The target is a PAS domain-containing protein from the cyanobacterial order Nostocales, and the sequence used here may be just one domain of it. Its binding site combines a stretch near the N-terminus with the face of a β-sheet.

Target: MNIILSKAQETNISQKKSLTRHHPSKYGVIVFDYQLQIDHINQQAQTMTGWELHEAKGKIFTEILKVVEQKTLLNLENTIISTIQERATLYFHNGILLMAKNGNMISIASSTNSFKNNQNKLTGGVIVFWEAT

Starting binder, a 92-residue miniprotein: SEEEAEKKVDEIRKEIVKAIEKYLKKNGKKVTMKKLKKFSVKEAKKILEKHGVKFNINPKEPEKGILLLIIVFDVDGIIFVIIIKIKLEEEN

In silico complex, binder last:
């Protein structure tokens, strides 16, 4: 099974003024395969995590997307992995912190979608994350 | 091929964007976030189904007045992500 590069493009639509231009995305994207290994990350994901694509590709995604619960500082790695394997979606609207490679902490929201085959086995998935207020 | 898949993705993205733009222009100030979200998910689903791709659509409201439409789909084993950000504004 080959999971190859995703491209994430943000298209902005405004009711007041219609402006369709390519802008740097505010949304980090990680694409992972059935072994949870990174196939691709976009530029925003590289900026937020501090990992470049060539460094990140092939790593287990939790090695670069290191998140903790904001109130307890509990590592959420096992929770995220088990949820991906059990369910098709996982959403954190707030309350988690991303630990960047340089040690900076960023409050984020995230949405995870996984794909499964007819045997209910994980084939891959996507994580979209962004800075939360 | 990756190039053919990318062209299909771009076609799908343009169709979805055009449909949402047409909806906003036609309905003007009567558009609520609830109505926009419902239309956008329904129309994106219709377009993705027409193209025969496996997909997930995830509407999110990251902040007031913003609908973020996260669309993940599979074209020939390649996963693509489209993020459409729609801003609803009232003039002050």
């Amino acid at each position: 099974m080959n999971i190859i590069l995703s491209k994430a493009q943000e298209t902005n639509i405004s009711q007041k003024k219609s402006l369709t231009r390519h802008h740097p995305s505010k949304y980090g994207v990680i694409v992972f395969d059935y072994q949870l290994q990174i196939d691709h990350i976009n530029q925003q994901a590289q900026t937020m995590t501090g990992w470049e694509l060539h460094e990140a590709k092939g790593k287990i995604f939790t090695e670069i997307l290191k998140v903790v619960e904001q109130k307890t500082l509990l590592n959420l790695e096992n929770t995220i992995i088990s949820t991906i394997q059990e369910r098709a979606t996982l959403y954190f609207h707030n309350g988690i912190l991303l630990m960047a490679k340089n040690g900076n902490m960023i409050s984020i929201a995230s949405s995870t979608n996984s794909f499964k085959n007819n045997q209910n086995k994980l084939t891959g998935g996507v994580i979209v994350f962004w800075e939360a207020t | 091929s990756e190039e053919e898949a990318e062209k299909k993705v771009d076609e799908i993205r343009k169709e979805i964007v055009k449909a949402i733009e047409k909806y906003l222009k036609k309905n003007g100030k009567k558009v609520t976030m609830k109505k926009l979200k419902k239309f956008s998910v329904k129309e994106a689903k219709k377009i993705l189904e027409k193209h025969g791709v496996k997909f997930n659509i995830n509407p999110k409201e990251p902040e007031k007045g913003i609908l973020l439409l996260i669309i993940v789909f599979d074209v020939d084993g390649i996963i693509f992500v489209i993020i459409i950000k729609i801003k609803l504004e009232e003039e002050n």

No experiment stands behind what follows: structures and binding outcomes alike are computed predictions.

In the starting model, the binder's third strand pairs backbone to backbone with the target's Gln9 to Gln15, and its first helix lies over the target's Ile13. Its other strands reach the target's Tyr91, Asn113, Phe115 and Trp130. Every swap is in the binder, and each mutant is made from, and compared with, the best design so far, called the template.

Introduce I20E+E21R and what you get is no predicted shift in binding. The binder's Glu20 rests against the target's Ile13, as isoleucine did. Arg21 gives up the glutamate's hydrogen bonds to the target's Ser18 and Thr20, which suggests that those bonds are worth little.

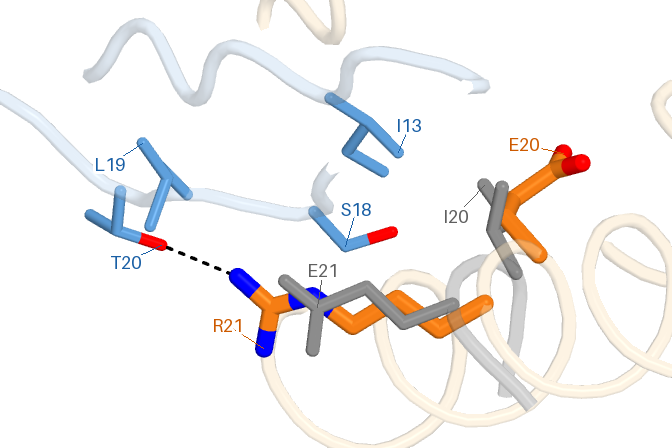
I20E+E21R near the target's Ile13, Ser18 and Thr20, with old side chains gray, new ones orange and target residues blue. The close-ups each come from a single predicted structure, whose polar contacts are dashed; the text counts only contacts that most of the models share.

Against the template, the V81M+K87L mutant loses on predicted affinity. The binder's Val81 had nestled against the target's Ala8 and Val126, while Lys87 made backbone hydrogen bonds to the target's Ile13 and Gln15. The mutant cannot be placed reliably. Methionine may be too long for the valine's niche, but either swap could be responsible.

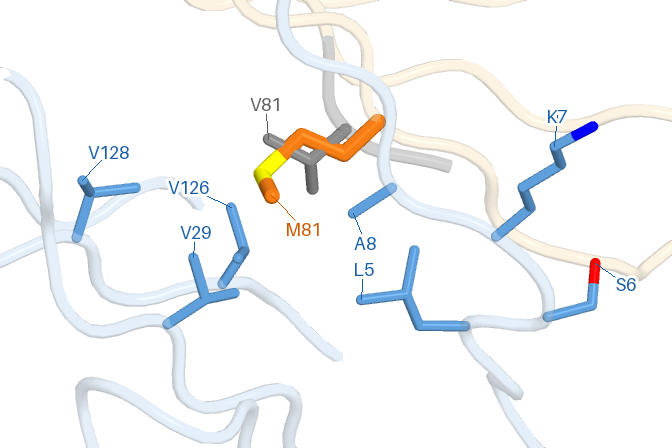
V81M among the target's Ala8, Val29, Val126 and Val128.

The complex with K54E+F80E is modelled to hold about as tightly as the template's. The binder's Lys54 loses its hydrogen bond to the backbone of the target's Lys116, and position 80 only grazes the target with either side chain. Both seem peripheral here.

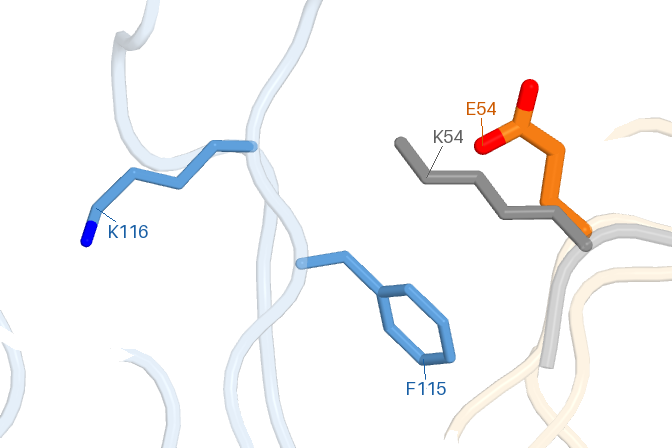
K54E beside the target's Phe115 and Lys116.

Against the target, the F73Q form is predicted to perform on a par with the template. Neither side chain makes lasting contact with the target, so little changes at the interface.

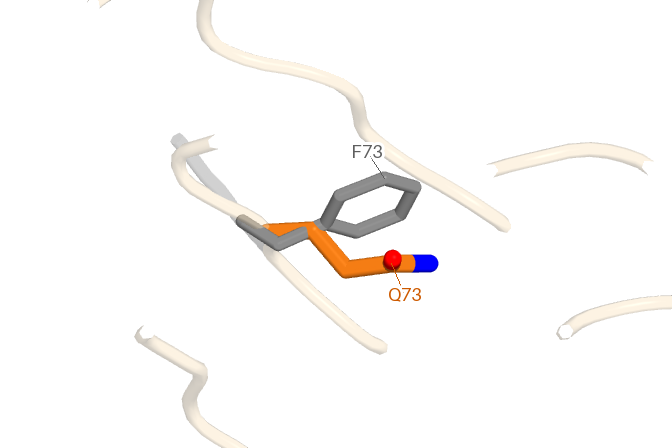
F73Q, with no target residue close enough to be drawn.

The I84L mutant will presumably bind about as well as the template. The binder's Ile84 leaned on the target's Ile13, whereas leucine just brushes the target's Thr11, and the backbone bond from the binder's Lys87 to the target's Gln15 disappears. Neither loss appears costly, and the starting design remains the template.

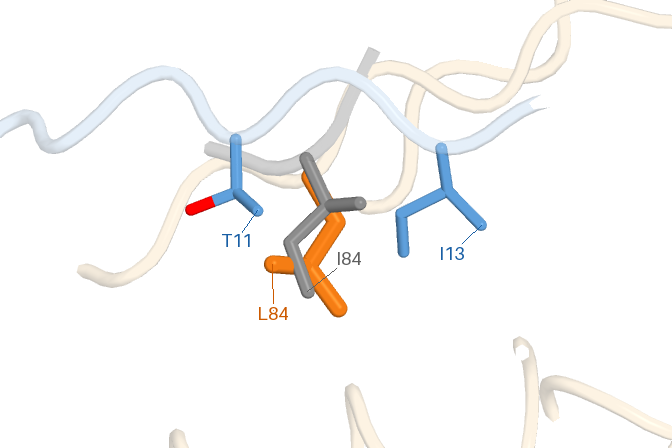
I84L near the target's Thr11 and Ile13.

The binder with E21T+I83L is predicted to outbind the template. In the helix, Thr21 drops the hydrogen bonds to the target's Ser18 and Thr20. In the third strand, Leu83 keeps the backbone bonds to the target's Gln9 and Thr11 and extends its side-chain contact from the target's Tyr27 to Glu10 and Val128 as well. Leucine branches farther from the backbone than isoleucine and may fill this space better, though the swaps are not tested separately. Both enter the template.

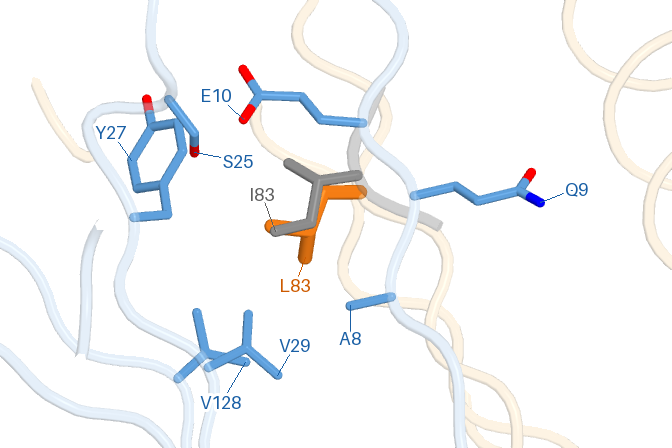
I83L among the target's Gln9, Glu10, Tyr27 and Val128.

Introduce N58F+K85L and the model gives a decline in binding. The binder's Phe58 lies against the target's Asn113 but cannot hydrogen-bond to it as asparagine did. Leu85 retains the strand pairing, touches the target's Tyr27 and removes a positive charge near the target's Lys26. That sounds helpful, yet the lost hydrogen bond, or leucine in rather polar surroundings, may outweigh it.

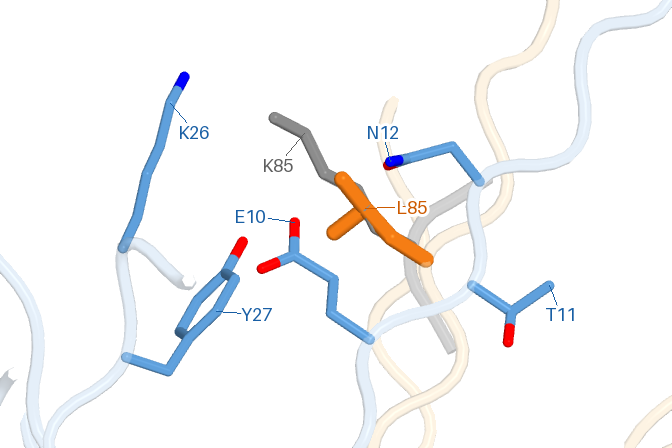
K85L near the target's Asn12, Lys26 and Tyr27.

Against the template, L83Y loses heavily on predicted affinity. The binder's Leu83 sat among the target's Glu10, Tyr27 and Val128, and with tyrosine there no trustworthy binding arrangement emerges. A space that accepts isoleucine and leucine is probably too tight for a rigid ring with a hydroxyl at its tip.

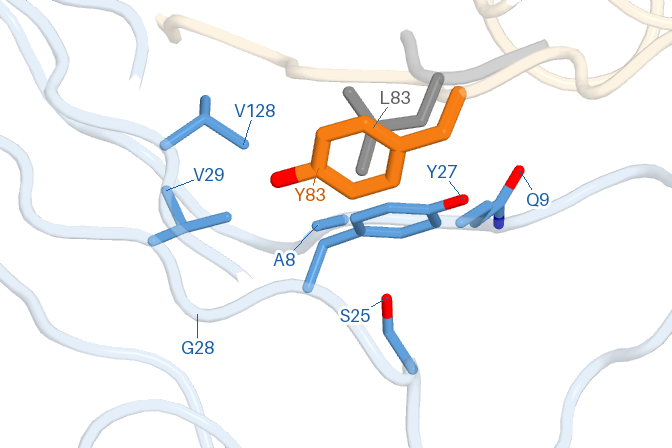
L83Y among the target's Ala8, Tyr27, Val29 and Val128.

The E6K+I82L complex is expected to be about as tight as the template's. Reversing the charge at the binder's position 6 removes a salt bridge to the target's Lys7, while position 82 skims the target's Gln9 before and after. Salt bridges on a protein's surface often add little, because water competes for both partners.

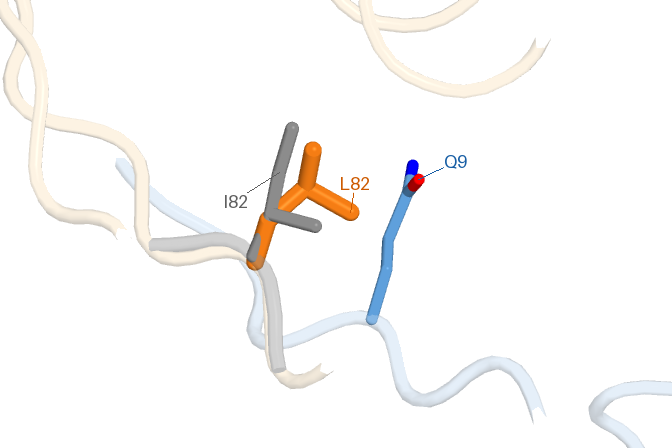
I82L beside the target's Gln9.

The V17Q form performs on a par with the template in the prediction. Glutamine in the binder's helix covers the target's Thr11 and Ile13 as valine did, so this position apparently need not be strictly hydrophobic.

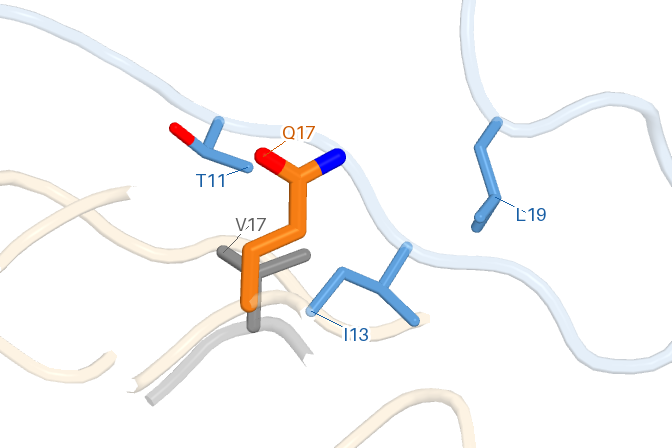
V17Q near the target's Thr11, Ile13 and Leu19.

The K60R mutant will presumably bind far more strongly than the template. The binder's Lys60, in the first strand, lay against the target's Tyr91 and Trp130. Arginine keeps both and adds a hydrogen bond to the target's Ser111. Its flat, charged guanidinium group suits aromatic neighbours and donates hydrogen bonds readily, a plausible source of the gain. The binder also shifts, bringing its Asn56 and Val72 against the target's Asn113. Arg60 joins the template.

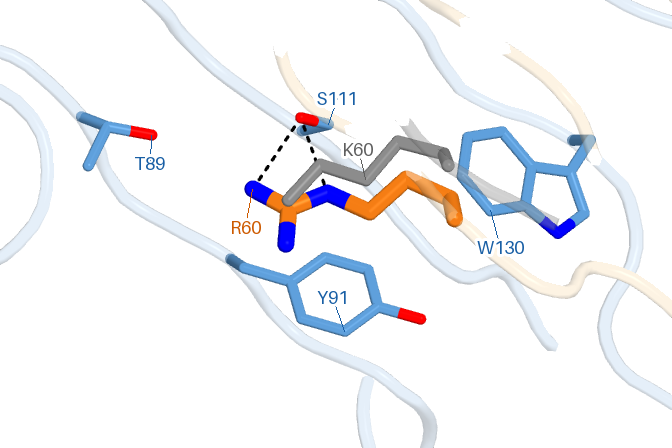
K60R among the target's Tyr91, Ser111 and Trp130.

The binder with R13Y+N58M is computed to underperform the template. Its Tyr13 contacts the target's Gln9 and hydrogen-bonds to Thr11, where arginine had no stable partner in this template. Met58 reaches the target's Thr89 and Asn113 but forfeits the hydrogen bond to the latter, and the binder moves. Both mutants lacking Asn58 fare worse, hinting that its bond matters, although each carries a second swap.

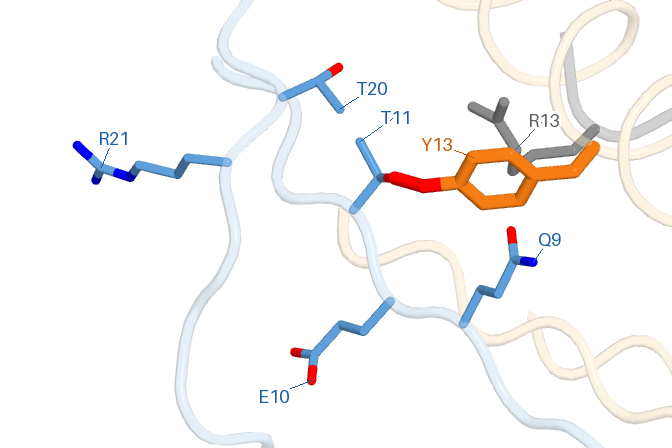
R13Y near the target's Gln9, Glu10 and Thr11.

Introduce K54E+K85L and predicted binding declines. The binder's Glu54 lets go of the target's Phe115 and Lys116. Leu85 settles against the target's Glu10, Asn12 and Tyr27, with backbone bonds to Thr11 and Ile13, but the binder shifts and its Ile70 leaves the target's Trp130. K54E was tolerated earlier, in a different setting, while both Leu85 mutants lose. Suspicion falls on leucine, though the contacts do not settle it.

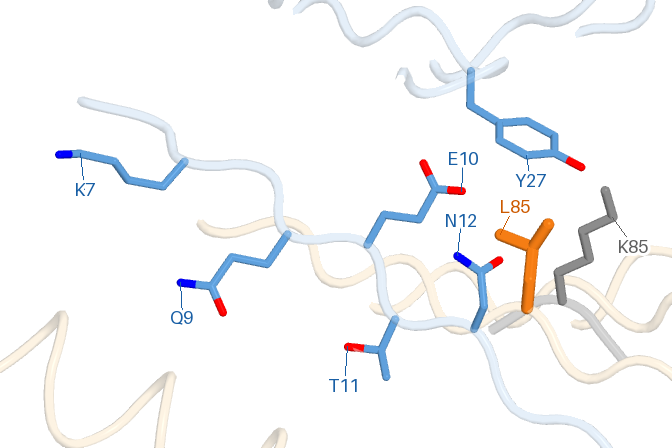
K85L near the target's Glu10, Asn12 and Tyr27.

Against the template, P62W loses by a wide margin on predicted affinity. The binder's Pro62, in a loop, fitted against the target's Tyr27 and Trp130, and the mutant has no dependable placement. Tryptophan probably crowds those rings, and it also removes proline's restraint on the loop.

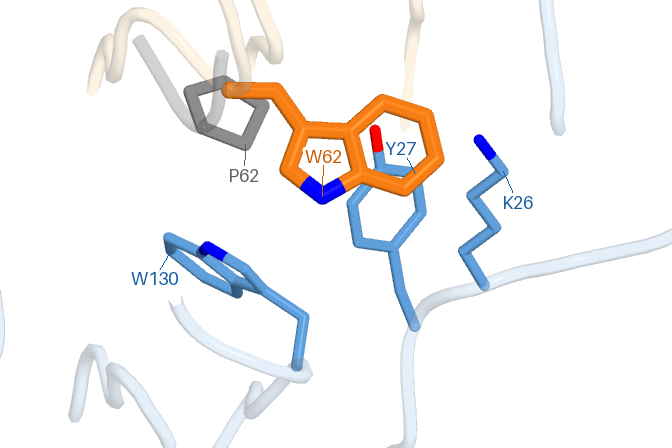
P62W near the target's Lys26, Tyr27 and Trp130, with the mutant laid onto the earlier design's pose.

The F80Y+K85E complex is modelled to be tighter than the template's. The binder's Tyr80 makes only glancing contact with the target's Ser6 and Lys7. Glu85 turns a repulsion from the target's Lys26 into a salt bridge, hydrogen-bonds to the target's Tyr27 and pairs through its backbone with Thr11 and Ile13. The binder shifts, and the new carboxylate also lies near the target's like-charged Glu10. Glu85 is the likelier contributor, since it supplies polar bonds that leucine could not, but it is never tested alone. Both swaps are carried forward.

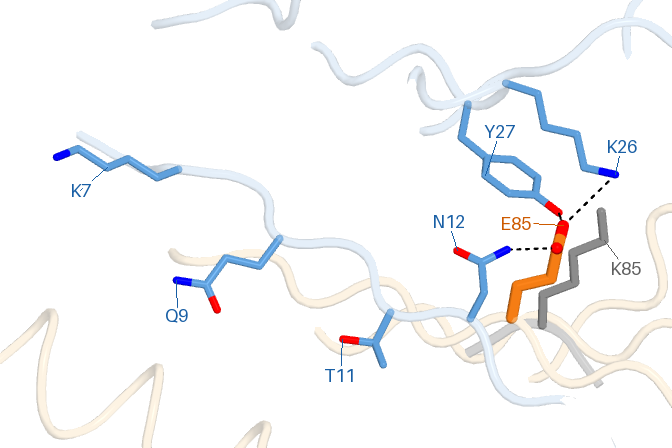
K85E near the target's Asn12, Lys26 and Tyr27.

The D10E form is expected to perform on a par with the template. The binder's Asp10 scarcely reached the target's Gln9, and the longer glutamate finds no regular partner. The template is unchanged.

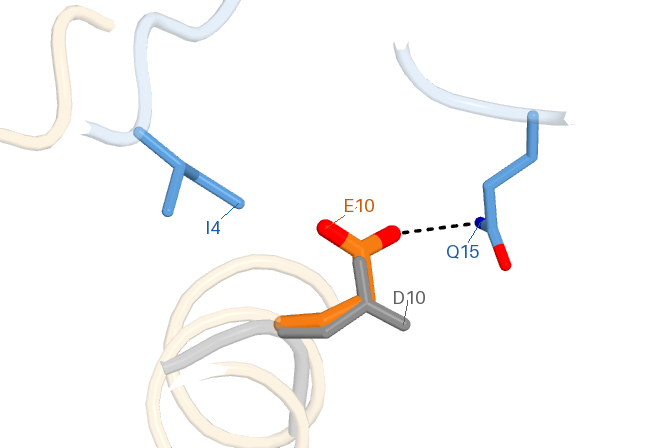
D10E with the target's Ile4 and Gln15, the old binder laid onto the new pose.

The best design overall carries E21T+K60R+F80Y+I83L+K85E. It is predicted to bind far better than the starting design, and its interface is modelled with confidence.

Final binder: SEEEAEKKVDEIRKEIVKAITKYLKKNGKKVTMKKLKKFSVKEAKKILEKHGVKFNINPREPEKGILLLIIVFDVDGIIYVILIEIKLEEEN

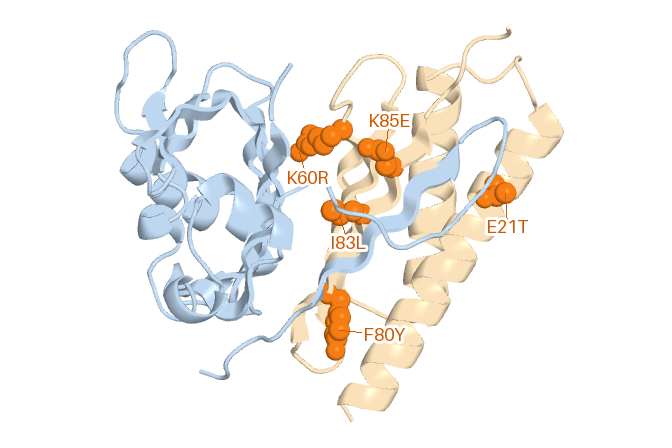
The whole final complex, with the target pale blue, the binder pale orange and side chains that differ from the start as orange spheres.

The predictions favor a binder whose third strand pairs along the target's Lys7 to Gln15 and presents modest aliphatic side chains: Val81 toward the target's Ala8 and Val126, and Leu83 toward its Tyr27 and Val128. The clearest single preference is for arginine at binder position 60, against the target's Tyr91 and Trp130 and within bonding reach of Ser111. Compact Pro62 suits the neighbouring aromatic surface. With less certainty, the predictions favor glutamate at binder position 85, facing the target's Lys26 and Tyr27, and asparagine at 58, facing the target's Asn113.

They argue against large aromatic rings at binder positions 62 and 83 and, more tentatively, against methionine at 81 or hydrophobic replacements at 58 and 85. Binder positions 6, 10, 17, 20, 73, 82 and 84 tolerate the swaps tried, with no evident gain in predicted binding.